The starting design was a 73-residue minibinder modelled against a pectate lyase from Chitinophaga sp. CF418, where it lay along the strands and loops of a short stretch near the N-terminus of the target sequence. That sequence may be one domain of the enzyme.

Target: MGDGSQAEDQKPIFRLENGAVLKNVKIGAPGCDGVHVYGNATLENVQWPDVGEDAMTLKSKGTVTLTNCVAQKAYDKILQINADGTIILNNFKATTFGKVLRTNGSGQYAVTVTINGGTFSGGTNIVCTESVNLRVRYRNITTSSVTKLWEVPNSSQVSTY

Starting design: MTKTYRFTDPDGNTIEIELSDDDPDSAAYLSFHDEDGEYNEVGLRYKNGKLVPFPAEGSKSAEEALARYRLLR

Computed backbone of the complex, before any changes:
């Protein structure tokens, strides 16, 4: 059964596949439902001034690099992870958020999250996952008013580098 | 070989997409809701030095769908 999933039947404004790059865009006009990624993608200087539900969703296994991206007002989550993969955040800014990165709770996804610089203010979690197969490494972050930075099964899943 | 394409959408927002011919499956899709509220997509590839639009969900004509955007120089 293909999981087009009724709960996740959101339509994106951009879909990126297998190495496409989206850059220098502001996503927040009415009717914008974020970015879907299949495989590898790069987002550079992408701004979501009012995320709402999801800013970006990883739909199939790949590496996604987000550089100099800014996301604000994410009621639930900014980056939804529905596949195995590698997520690299370079100089990521998040303000007023639920979770910056969240995996689909039904899956034990193997995900590597690298955070190379970022500012995270006013939220619940930077990473929230039930997967024991997800790893976070981070450096050069500034946080304020974040309830629990890492909501993960085992604290050993998170390290500095 | 990569190429950057800049567009404005129907609301005047600018969009920049970089495409490469290194992976034949590489593509970016622009989406919109038409006058009846139905979801539409147009796909974009870079092949043989050219932007190659192709129809995707909801769209029968890539040329018609892409015409909703202004390709910038």
């Amino acid at each position: 059964m293909g999981d087009g999933s009724q709960a996740e039947d959101q339509k994106p404004i951009f879909r990126l596949e297998n190495g496409a790059v989206l850059k220098n865009v502001k996503i927040g006009a009415p009717g914008c439902d974020g970015v879907h990624v299949y495989g590898n993608a790069t987002l550079e200087n992408v701004q979501w001034p009012d995320v709402g539900e999801d800013a970006m969703t990883l739909k199939s296994k790949g590496t996604v690099t987000l550089t100099n991206c800014v996301a604000q007002k994410a009621y639930d989550k900014i980056l939804q992870i529905n596949a195995d993969g590698t997520i690299i955040l370079n100089n990521f800014k998040a303000t007023t958020f639920g979770k910056v990165l969240r995996t689909n709770g039904s899956g034990q996804y193997a995900v590597t999250v690298t955070i190379n610089g970022g500012t995270f203010s006013g939220g619940t979690n930077i990473v929230c996952t039930e997967s024991v197969n997800l790893r976070v490494r981070y450096r050069n972050i500034t946080t304020s008013s974040v309830t629990k930075l890492w909501e993960v099964p085992n604290s050993s899943q998170v390290s500095t580098y | 070989m990569t190429k950057t394409y800049r567009f404005t959408d129907p609301d005047g927002n600018t969009i920049e997409i970089e495409l490469s011919d290194d992976d034949p499956d590489s593509a970016a899709y622009l989406s919109f809701h038409d006058e009846d509220g139905e979801y539409n997509e147009v796909g974009l590839r870079y092949k043989n030095g050219k932007l190659v639009p192709f129809p995707a969900e909801g769209s029968k004509s890539a040329e018609e769908a892409l015409a909703r955007y202004r390709l910038l120089r």

Binder strand 2 paired with the target backbone through E16 and E18, which met target K23 and V21. Binder strand 3 did likewise through A27, Y29 and S31, opposite target E17, R15 and I13. Binder I15 and L30 rested against target F14, while binder E18, E41 and E57 formed salt bridges with target K23, R15 and K11, respectively. All structures and binding outcomes here came from computation, not from measurement. Each trial was compared with the parent, the best design up to that point.

Trial 1 changed Y to M at position 39, in binder strand 4, where the tyrosine lay against target K11 and hydrogen-bonded to the backbone of target P12. The variant was predicted to bind far worse. Methionine still touched K11 but lost the P12 bond. The binder also lost the E57 salt bridge and hydrogen bonds from Y29 and S31, suggesting that the ring had helped seat its neighbours.

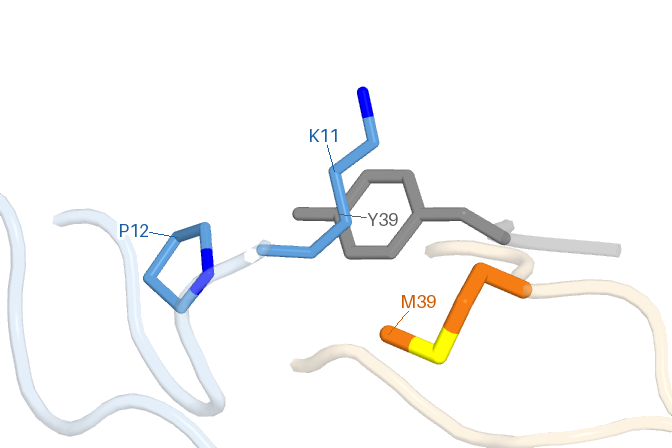
Y to M at position 39 beside target K11 and P12, with the old side chain gray, the new one orange and target residues blue. The close-ups each come from a single predicted structure, whose polar contacts are dashed; only those that persist from model to model count as bonds in the text.

Trial 2 combined E to L at position 18 with L to F at position 19. The glutamate had paired with target V21 and bridged to K23, while the leucine only grazed target A20. Together they were predicted to bind far worse. Binder L18 kept the backbone pairing, and F19 brushed target G19. The K23 salt bridge was gone, as was the one from binder E57, despite some added packing elsewhere. Lost charge pairing was a plausible cause, though neither mutation was tested alone.

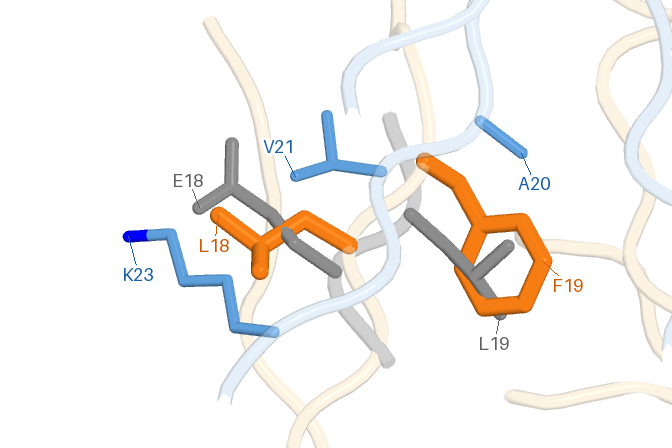
E to L at position 18 and L to F at position 19, with target A20, V21 and K23.

In trial 3, E to Y at position 41 replaced the strand 4 residue that bridged to target R15. This design was predicted to bind far worse, and it could not be placed reliably on the target. A bulky, neutral ring may have fitted poorly beside the arginine.

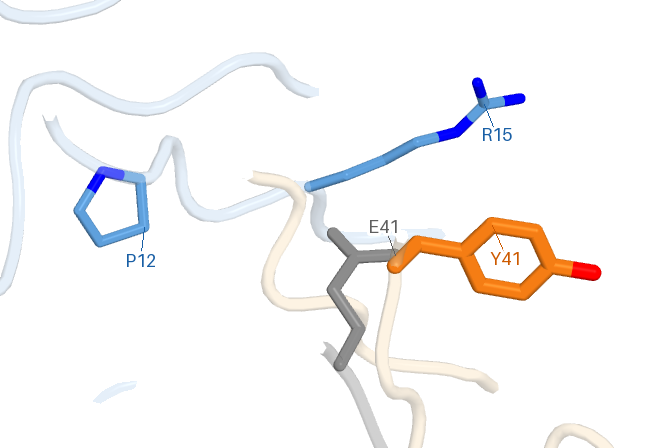
E to Y at position 41, with target P12 and R15.

Trial 4 introduced D for Y at position 39, the contact with target K11 and P12. Binding was predicted to be far worse. Aspartate formed its own salt bridge with K11, but binder E57 lost its bridge to that lysine, and the hydrogen bonds to target P12 and E17 disappeared. The new charge pair apparently could not replace the broad tyrosine surface.

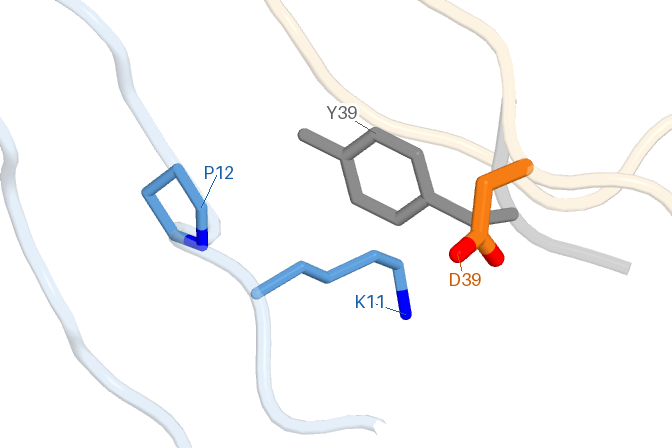
Y to D at position 39, with target K11 and P12.

Trial 5 exchanged the same tyrosine beside target K11, with Y to R at position 39. The result was predicted to bind far worse and had no dependable bound arrangement. Besides removing the ring, arginine probably brought an unwelcome positive charge close to the lysine.

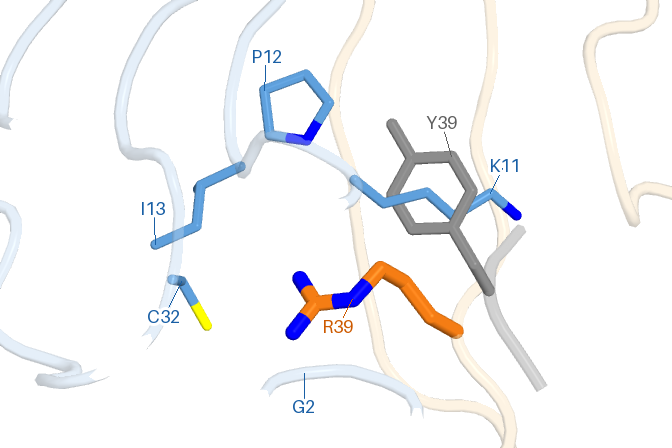
Y to R at position 39, with target residues including K11, P12 and I13.

Trial 6 paired L to N at position 30 with E to Q at position 41, altering the contacts with target F14 and R15, respectively. The pair was predicted to bind far worse, and its placement was too uncertain to read contacts from. A polar amide is generally a poor partner for a phenyl ring, and glutamine cannot form a salt bridge, but their effects could not be separated.

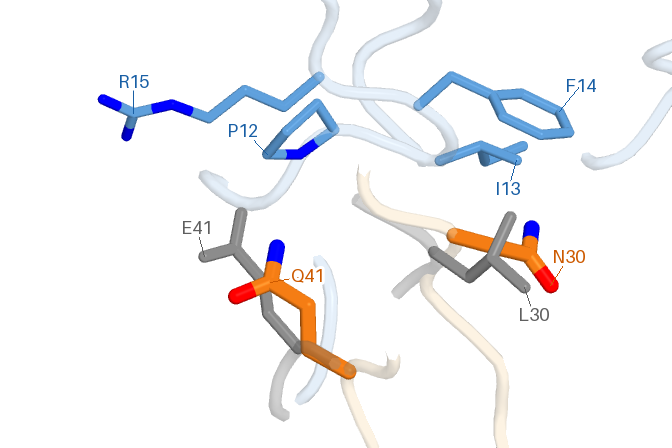
L to N at position 30 and E to Q at position 41, with target P12, I13, F14 and R15.

Trial 7 made E to S at position 16, in strand 2. The glutamate had paired with the backbone of target K23, lain against K23 and N24, and hydrogen-bonded to N24. With serine, the binder was predicted to bind far worse, and no trustworthy complex emerged. The short, neutral side chain presumably offered too little to either target residue.

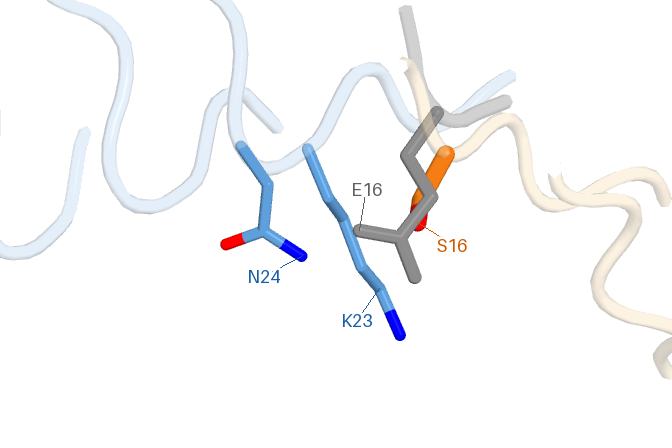
E to S at position 16, with target K23 and N24.

Trial 8 joined N to G at position 13, which had no persistent contact with the target, to Y to Q at position 39, beside target K11 and P12. This variant was predicted to bind far worse. Glycine stayed out of the interface, and glutamine touched only K11. The lost interactions matched those seen with methionine, pointing again to the missing ring, although glycine might also have loosened strand 2.

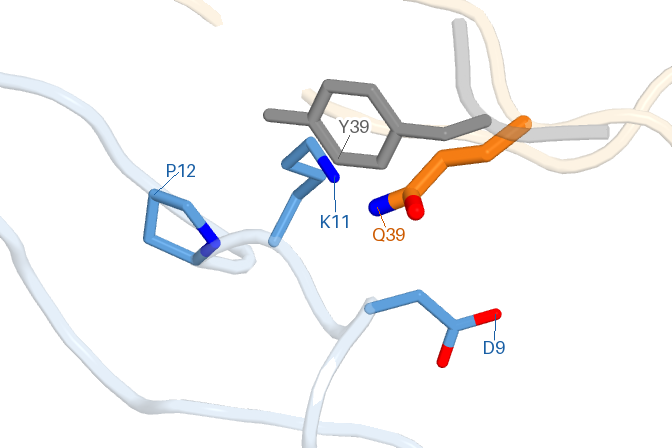
Y to Q at position 39, with target D9, K11 and P12.

Trial 9 changed S to T at position 59, a binder loop residue with no regular target contact. It was predicted to bind better and became the parent. Threonine made no lasting contact either, so the interface did not explain the gain.

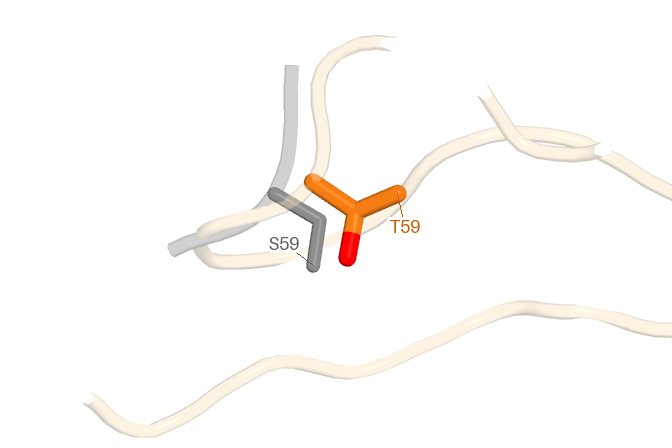
S to T at position 59, with no target residue near enough to be drawn.

In trial 10, E to Q at position 16 altered the side chain lying across target K23 and N24. The mutation left the design predicted to bind far worse. Glutamine kept the hydrogen bonds but no longer nestled against N24. Binder S26 also lost its packing with target N18, and Y39 its bond to target P12. Because the two side chains are similar in size, the negative charge near K23 probably mattered, even without a salt bridge in the model.

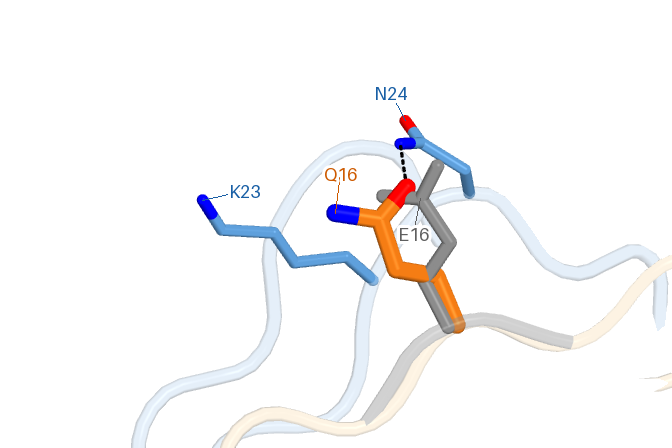
E to Q at position 16, with target K23 and N24.

Trial 11 combined I to W at position 17 with L to Y at position 30. The isoleucine had lightly touched target V21 and L22, and the leucine had rested on F14. The combination was predicted to bind far worse. Tryptophan reached target F14 and L16, tyrosine met P12 and F14, and binder H33 gained a contact with target Q10. However, binder S31 lost its bond to P12 and its packing with target I13, and S26 its packing with target N18. The added bulk may have disturbed the seating of strand 3, with neither ring identifiable as the cause.

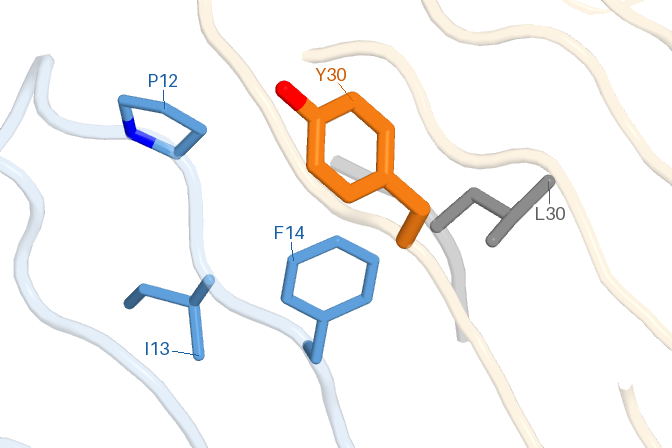
L to Y at position 30, with target P12, I13 and F14.

Trial 12 tested A to M at position 27, whose backbone paired with target E17. The methionine variant was predicted to bind far worse. That pairing survived, but the hydrogen bonds from binder Y29 to E17 and from Y39 to target P12 did not. The longer side chain added no contact and may have crowded its surroundings.

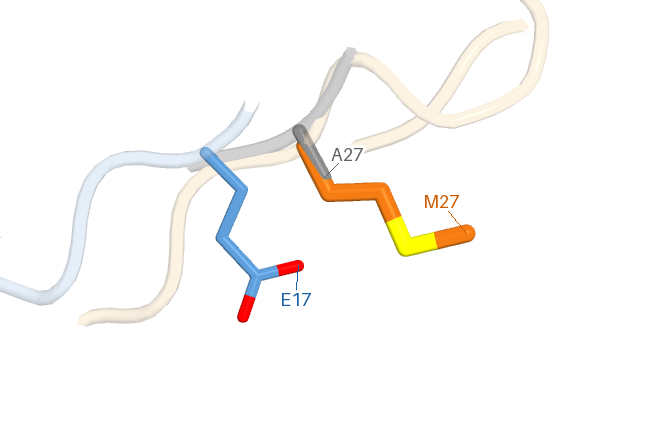
A to M at position 27, with target E17.

Trial 13 changed I to F at position 15, a strand 2 residue resting against target F14. The design was predicted to bind better, and this mutation was carried forward alongside T59. Phenylalanine kept the F14 contact and extended to target V25. Its ring probably covered this nonpolar patch more fully, with no loss of contacts elsewhere.

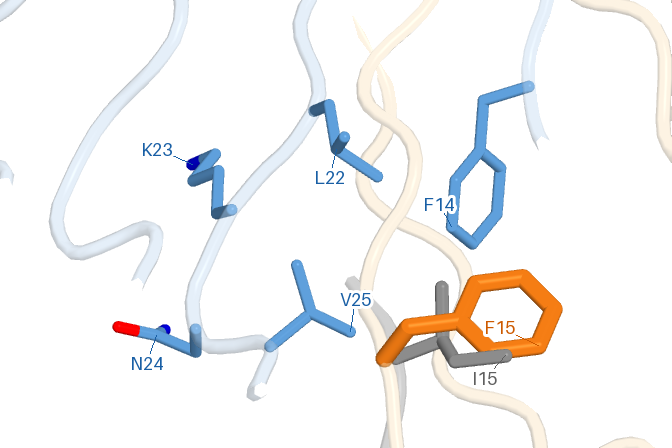
I to F at position 15, with target residues including F14 and V25.

Trial 14 made L to D at position 19, near target A20, and Y to E at position 29. The tyrosine had paired with the backbone of target R15, lain across R15 and E17, and hydrogen-bonded to E17. The double mutant was predicted to bind far worse, with no reliable position on the target. Removing the ring and setting an acid beside E17 could account for this, but the aspartate may also have contributed.

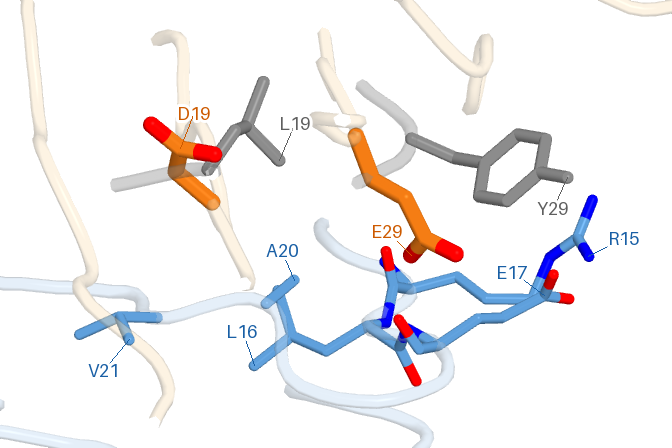
Y to E at position 29 and L to D at position 19, laid onto the parent's pose, with target R15, L16, E17, A20 and V21.

Trial 15 introduced F for H at position 33, a strand 3 residue that did not consistently touch the target. It was predicted to bind about as well as the parent, which was retained. Phenylalanine also stayed clear of the target, likely leaving the swap little to influence.

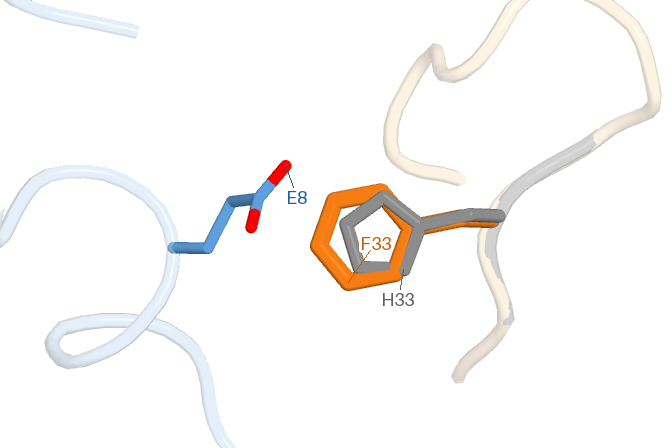
H to F at position 33, with target E8.

Trial 16 combined S to N at position 26 with R to N at position 73. The loop serine had touched target N18 and hydrogen-bonded to its backbone, whereas the terminal arginine had no stable target contact. The variant was predicted to bind better and became the parent with both mutations. Binder N26 kept the N18 interactions and added a bond to the backbone of target G19, while N73 stayed out of the interface. The amide's extra reach was a plausible explanation, though its effect was not isolated.

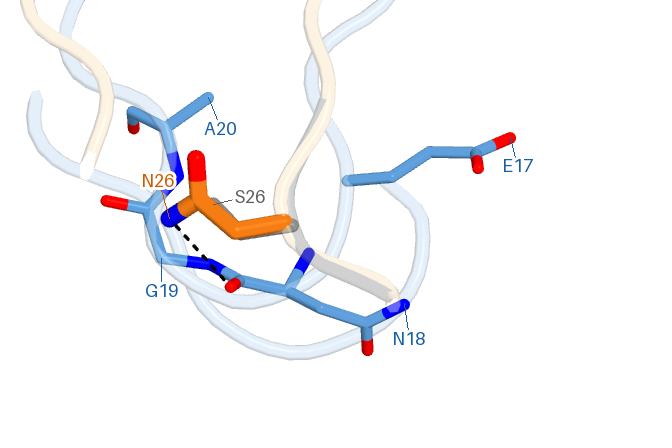
S to N at position 26, with target E17, N18, G19 and A20.

Trial 17 paired N to T at position 26, the contact with target N18 and G19, with E to Q at position 41, the partner of target R15. Predicted binding was essentially unchanged, and the parent was kept. Threonine lost the G19 bond but lay against target N18, G19 and A20, while glutamine only skimmed target P12 and R15. The salt bridge was therefore dispensable in this setting, perhaps offset by the new packing. This also cast more suspicion on the asparagine at position 30 in trial 6.

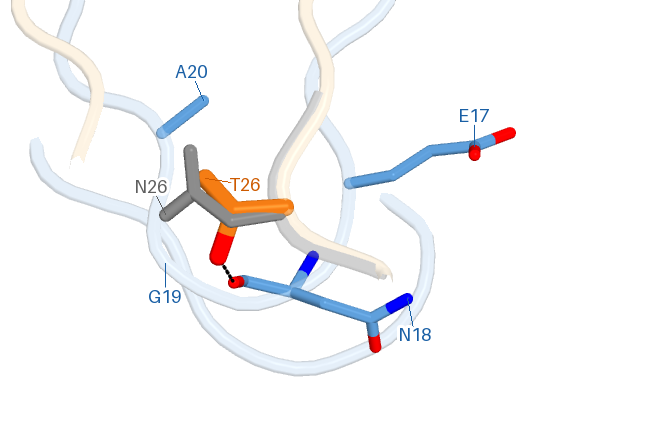
N to T at position 26, with target E17, N18, G19 and A20.

Trial 18 changed N to H at position 26, where the amide bonded to the backbone of target N18 and G19. Histidine was predicted to bind worse. It retained the N18 bond and touched target G19 and A20, but lost both the G19 bond and the packing against N18. The ring probably fitted this loop less closely than a compact polar group.

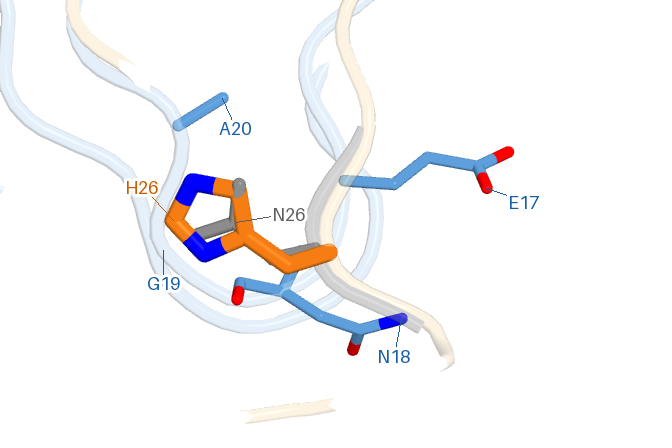
N to H at position 26, with target E17, N18, G19 and A20.

The best design overall came from trial 16 and carried I to F at position 15, S to N at position 26, S to T at position 59 and R to N at position 73. It had a confidently modelled interface and was predicted to bind far better than the starting design.

Final design: MTKTYRFTDPDGNTFEIELSDDDPDNAAYLSFHDEDGEYNEVGLRYKNGKLVPFPAEGTKSAEEALARYRLLN

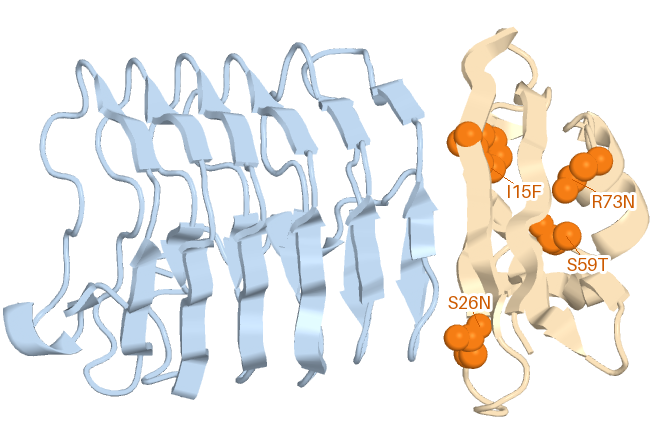
The final complex, with the target pale blue, the binder pale orange and side chains that differ from the start as orange spheres.

For this target, the predictions favored backbone pairing through binder positions 16, 18, 27, 29 and 31, supported by specific side chains. They favored phenylalanine at 15 against target F14 and V25, glutamate at 16 beside target K23 and N24, alanine at 27, and a compact polar residue such as asparagine at 26 against the target N18 loop. Tyrosine at 39 outperformed every replacement tried, probably through its ring, since its bond to target P12 was absent from the final model. Glutamate at 18, tyrosine at 29 and leucine at 30 also appeared worth keeping, though each was changed only within a pair. Glutamate at 57 supplied the salt bridge to target K11, while position 41 tolerated glutamine in one combination. The predictions argued against neutralizing position 16, removing the ring at 39, adding bulk at 26, 27 or 41, and placing large rings at both 17 and 30.